User: An aspartate in a loop of methylmalonyl-CoA mutase meets both contacting helices of this minibinder.

Target sequence: MMKVLVAKLGLDGHDRGALLLCKALREEGFDVIYTGLFATPEKVVDIAIKEKVDLIAMSLLDGSHMELFPKVAQLLKEKNLDIPLVGGGIIPEEDRVKLSELYRITGNFGPGTPLKKIVEHIKSRVLEKKFKNST

Starting binder: GESLEEILAKLKEKLKTQIRWIKYIIQYYFKLKRQLEERRREGLGDDNEEVKNIKEDMIQTAINIIIAILRYFKTYEEYKENWKKYNQ

Folding the sequences together gives this model.
């Protein structure tokens, strides 16, 4: 069973979208871990390692995404971990491009994106890594 | 470590990014307000689930605007402190 960590970072108190994503992922057969609100990048990475997650989905609506999402990527790189990263929240287009090109943080879906689209993106990122790792 | 000049440059760029974000999230708040007005014109009341969700999103967005403004002033204070050191 593939394991996804859903993380809310920063000072963002809006959890409805993250909880709905958790439900949608569980309905698709994923084992889902949710950090709760206000997770630090260090806590996200610690949980990801401890739980051996296959992907981290990060959510931020408070504007700190260009500081906190790259920090998660940096911490994973320092630990030689190649865990796919997907972002979401209120993310201006310029930032979405930078997150993808500079940090391989993909998706970066805005409010109102259908949950099915987000789930399909997560599935593709997990499956691509599985195919890369298989003989 | 970083020089004071490097610290000031990073803080100045951070202030610019924070202002751009504040403008962006204020625009998003008013987008939500227009959506709420549209739902009300369609006859949907406060018991409607979509109306409730928009209202919740507006409240949370307003809180995030306040947080963004507070972060800006904290960064601005840090910039001022380092500017004083640099000019001493």
């Amino acid at each position: 069973m593939m394991k996804v960590l859903v993380a809310k970072l920063g000072l963002d108190g809006h959890d409805r979208g993250a909880l709905l994503l958790c439900k949608a992922l569980r309905e698709e057969g994923f084992d889902v871990i949710y950090t709760g609100l206000f997770a630090t990048p260090e806590k996200v990475v610690d949980i990801a390692i401890k739980e051996k997650v296959d992907l981290i989905a990060m959510s931020l609506l408070d504007g700190s995404h260009m500081e906190l999402f790259p920090k998660v990527a940096q911490l994973l790189k320092e630990k030689n971990l190649d865990i796919p990263l997907v972002g979401g929240g209120i993310i201006p287009e310029e930032d979405r491009v930078k997150l993808s090109e500079l940090y391989r943080i993909t998706g970066n879906f805005g409010p109102g994106t259908p949950l099915k689209k987000i789930v399909e993106h997560i599935k593709s990122r997990v499956l691509e890594k599985k195919f890369k790792n298989s003989t | 470590g970083e020089s004071l000049e490097e610290i000031l440059a990073k803080l100045k760029e951070k202030l610019k990014t924070q202002i751009r974000w504040i403008k962006y999230i204020i625009q998003y708040y008013f987008k939500l307000k227009r959506q709420l007005e549209e739902r009300r014109r369609e006859g949907l009341g406060d018991d409607n689930e979509e109306v409730k969700n928009i209202k919740e999103d507006m409240i949370q967005t307003a809180i995030n605007i306040i947080i963004a403004i507070l972060r800006y002033f904290k960064t601005y204070e840090e910039y001022k402190e380092n500017w004083k050191k640099y000019n001493q």

How do they fit together?

Reply: That aspartate is the target's D62. Binder helix 1 lies across its loop and the target's I90 and P92, while helix 2 runs from it toward the target's H14 and R16. All structures and outcomes here are model predictions, plausible but unverified. Each variant is compared with its parent, the best design so far.

User: A68 on helix 2 has no steady target contact. Does A68M help or harm binding?

Reply: It is predicted to harm. Methionine reaches the target's D62 and G63, but binder W21 loses contact with D62 and I90, suggesting that the added bulk shifts the fit.

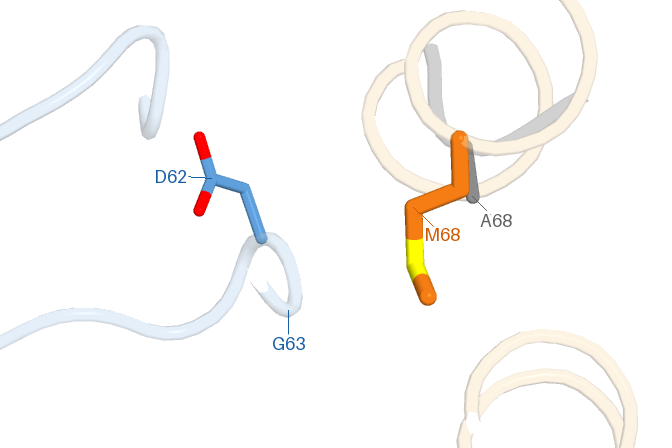
A68M beside target D62 and G63, with the old side chain gray, the new one orange and target residues blue. In every panel, a dashed line is a polar contact in that particular model; only those that persist from model to model count as bonds in the text.

User: Y24 on helix 1 rests on the target's I90 and P92. With Y24L, is binding predicted to drop?

Reply: No, it's predicted to rise, and Y24L is carried forward. Leucine keeps the P92 contact. Binder I25 now meets the target's I90, and binder R20 pairs with its E94, so the smaller side chain may let the helix settle better.

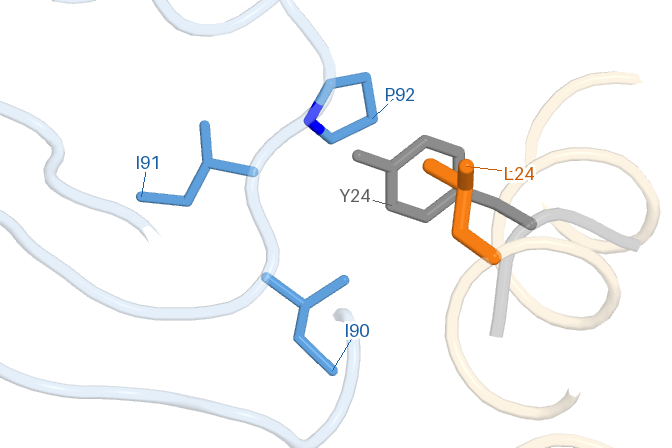
Y24L with target I90, I91 and P92.

User: N53 on helix 2 leans against the target's R16. Is N53D an improvement or a regression?

Reply: Neither; it is predicted to perform on par. Aspartate adds a salt bridge to R16, perhaps of little value because binder D57 already supplies a negative partner.

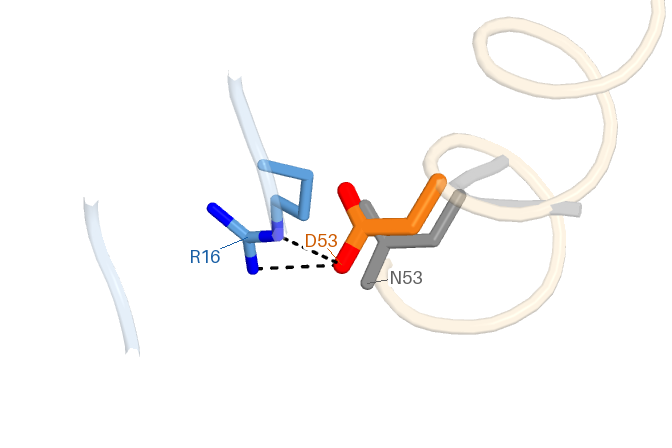
N53D with target R16.

User: What does I25H do to affinity, given that I25 on helix 1 touches the target's I90?

Reply: It sharply reduces predicted affinity. The model cannot place this variant reliably, so its contacts are unknown. A polar ring may be a poor substitute for isoleucine against a nonpolar partner.

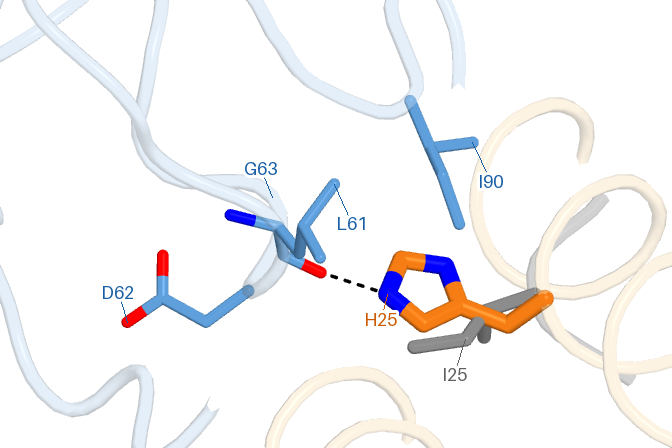
I25H with target L61, D62, G63 and I90.

User: W21 on helix 1 covers the target's L61, D62, G63, I90 and P92, and hydrogen-bonds to I90's backbone. Would W21S bind weaker or stronger?

Reply: Stronger, by prediction, and it becomes the parent. Serine only grazes the target, but binder L24 gains contact with I90, binder I25 with D62, and binder E13 forms a salt bridge to the target's K98. Despite its many contacts, tryptophan may have been holding its neighbors away.

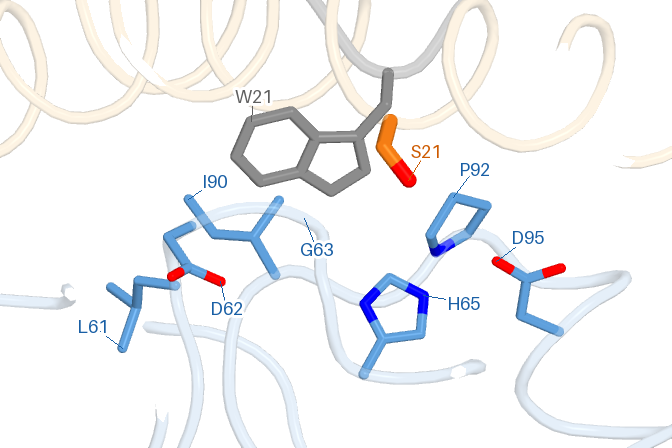
W21S with target L61, D62, G63, H65, I90, P92 and D95.

User: I25 now sits against the target's D62 and I90. Does I25K make a weaker binder?

Reply: Yes, a far weaker one in the model. Lysine retains both contacts and hydrogen-bonds to the target's L61 backbone, but forms no salt bridge with D62. Binder T61 also loses its hydrogen bond to the target's H14. As with histidine, putting a polar group in this snug spot probably costs more than it returns.

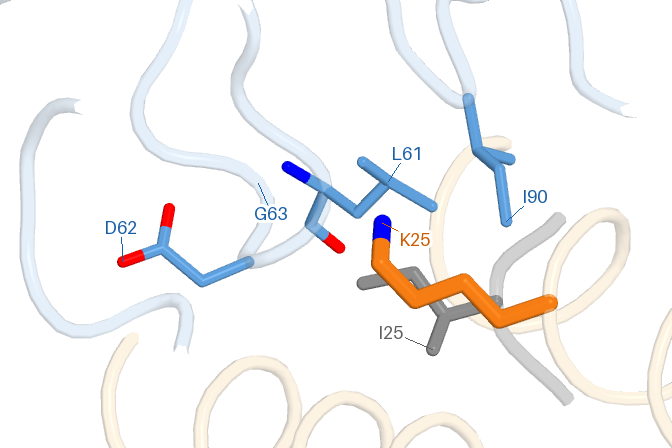
I25K with target L61, D62, G63 and I90.

User: N53 still lies against the target's R16. On this parent, does N53D help or harm?

Reply: Neither, really, in the prediction. The salt bridge to R16 appears again, and again brings no clear benefit.

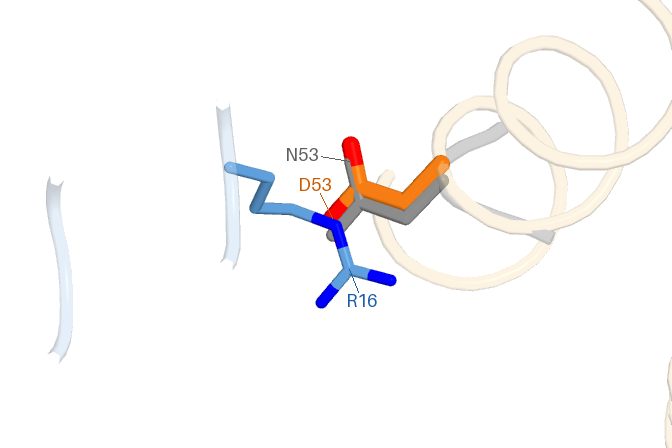
N53D with target R16.

User: T17 on helix 1 contacts the target's M66. Is binding predicted to drop with T17N?

Reply: No, it's predicted to stay level. Asparagine only brushes the target's M66, D95 and K98, so the threonine contact seems to contribute little.

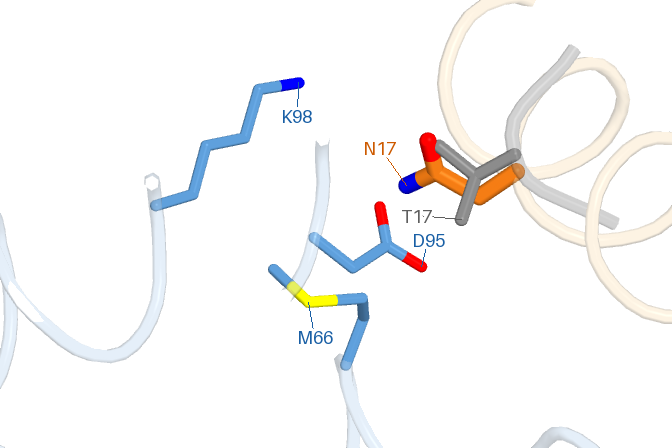
T17N with target M66, D95 and K98.

User: L24 rests on the target's I90 and P92. Is L24A an improvement or a regression?

Reply: A predicted improvement, making it the new parent. Alanine hardly reaches either residue, while binder E56 regains a salt bridge to the target's R16 that was lost with Y24L. Tyrosine, leucine and alanine fare progressively better, suggesting that this raised patch of the target needs room.

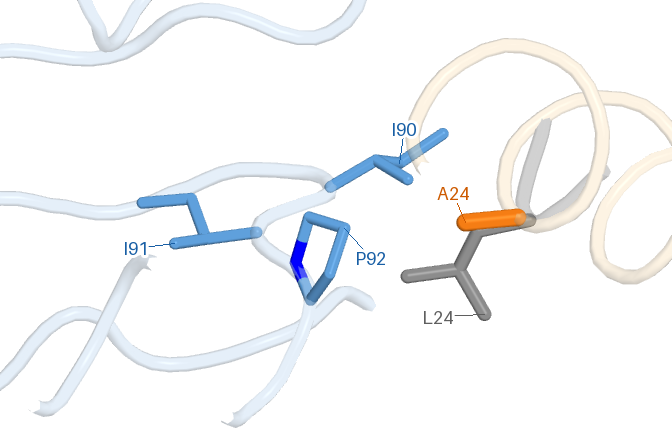
L24A with target I90, I91 and P92.

User: E49 has no lasting contact with the target. What does E49Q do to affinity?

Reply: It leaves predicted affinity alone. Glutamine makes no lasting contact either, so the charge at this helix 2 position probably matters little.

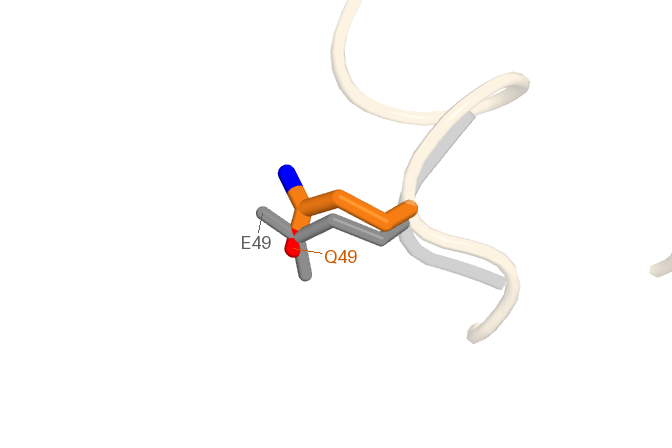
E49Q, with no target residue close enough to draw.

User: K14 on helix 1 lies along the target's E67 and forms a salt bridge with it. Would K14R bind weaker or stronger?

Reply: Probably neither; they are modelled as roughly equal. Arginine preserves the salt bridge, and either positive side chain appears to serve.

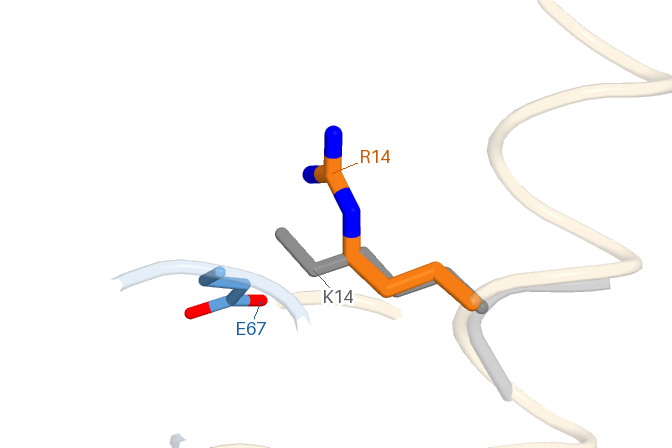
K14R with target E67.

User: R20 on helix 1 touches the target's P92 and forms salt bridges with E94 and D95, close to the like-charged K98. Does R20N weaken binding?

Reply: Not weaker, just equivalent, as computed. Asparagine gives up the bridges and merely skims P92 and E94. Relief from repulsion by K98 may offset the loss.

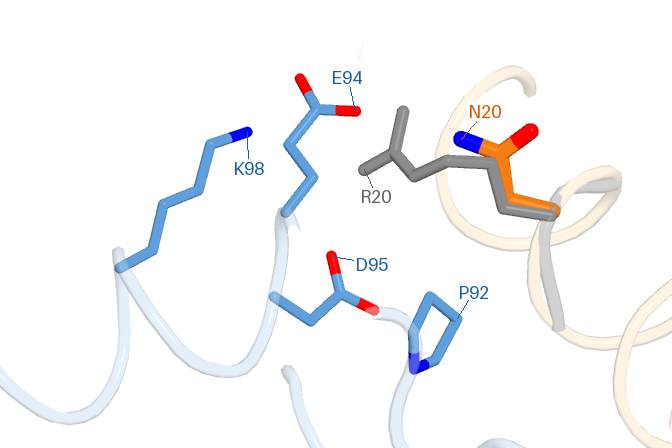
R20N with target P92, E94, D95 and K98.

User: R71 on helix 2 bonds to both the side chain and backbone of the target's D62, and touches S64. Does R71L help or harm?

Reply: Neither, the model suggests. Leucine has little contact with those residues, though binder I67 now meets D62. That packing may compensate, or the salt bridge may be worth little when competing with water.

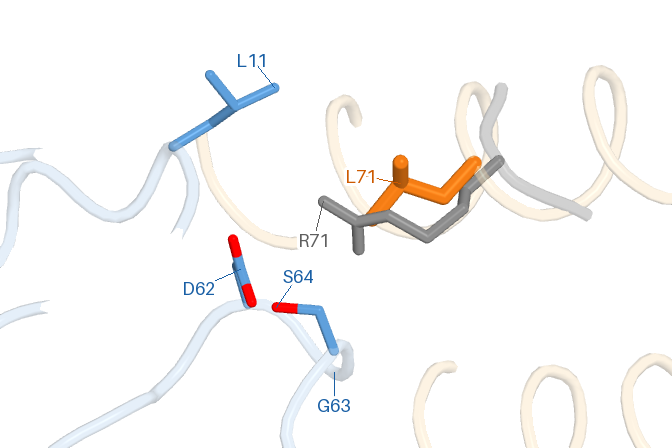
R71L with target L11, D62, G63 and S64.

User: A68 now just grazes the target's D62. Is binding predicted to drop with A68L?

Reply: Yes, it's predicted to drop. Leucine presses on the target's G63. Methionine also reaches this loop and fares worse, so there is probably too little space for a large side chain.

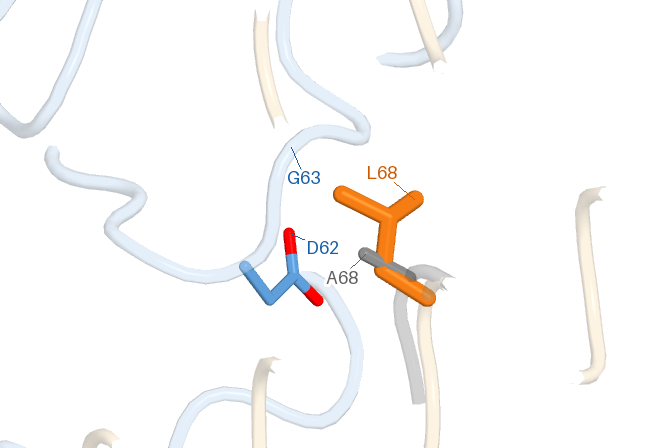
A68L with target D62 and G63.

User: K31 on helix 1 scarcely reaches the target's P111. Is K31F an improvement or a regression?

Reply: Neither; predicted binding is on par. Aromatic rings can stack on proline, but this one finds no stable contact.

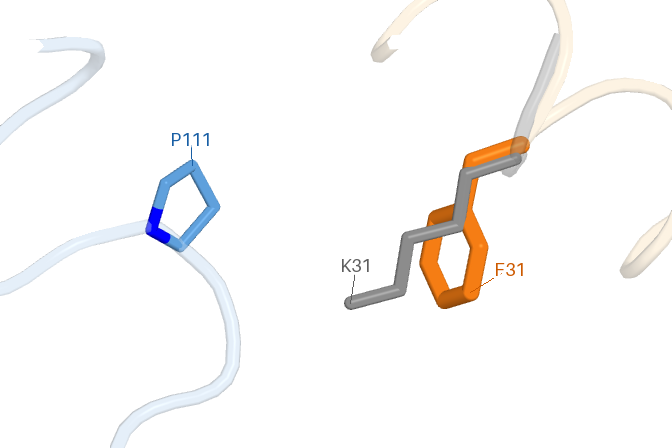
K31F with target P111.

User: N53 touches the target's R16 and hydrogen-bonds to it through the binder backbone. What does N53E do to affinity?

Reply: It leaves computed affinity about the same. Glutamate forms a salt bridge to R16, as aspartate does, but binder E56 and D57 already engage that arginine, so another acid is probably redundant.

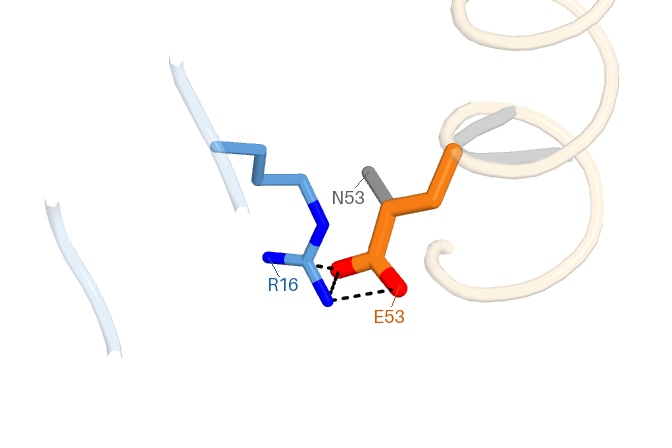
N53E with target R16.

User: Which design comes out best, and what does this target want?

Reply: The best is W21S+Y24A relative to the start, with far better predicted binding and a confidently modelled interface.

Final binder: GESLEEILAKLKEKLKTQIRSIKAIIQYYFKLKRQLEERRREGLGDDNEEVKNIKEDMIQTAINIIIAILRYFKTYEEYKENWKKYNQ

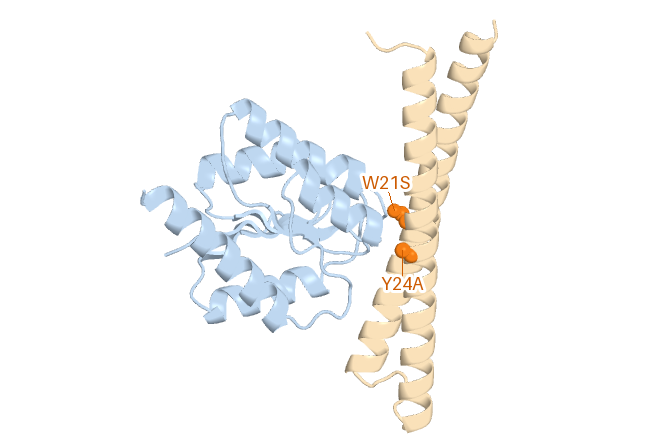
The final complex, with the target pale blue, the binder pale orange and side chains that differ from the start as orange spheres.

The predictions favor small side chains at binder positions 21 and 24, facing the target's G63, I90 and P92, and alanine over bulkier residues at 68. They favor nonpolar isoleucine at 25, against the target's I90 and D62, with binder Y28 covering I90 and P111.

Helix 2 supplies a largely polar network. Binder E56 and D57 pair with the target's R16, Q60 and T61 meet its H14, N64 hydrogen-bonds to its D12 and L61 backbone, and I67 rests on its L11. These binder positions, like Y28, are never mutated, so their importance is inferred from contacts alone.

Binder positions 14, 17, 20, 31, 49, 53 and 71 tolerate the mutations tried, even where salt bridges come or go. The predictions argue for avoiding bulk at 21, 24 and 68 and, above all, polar or charged groups at 25.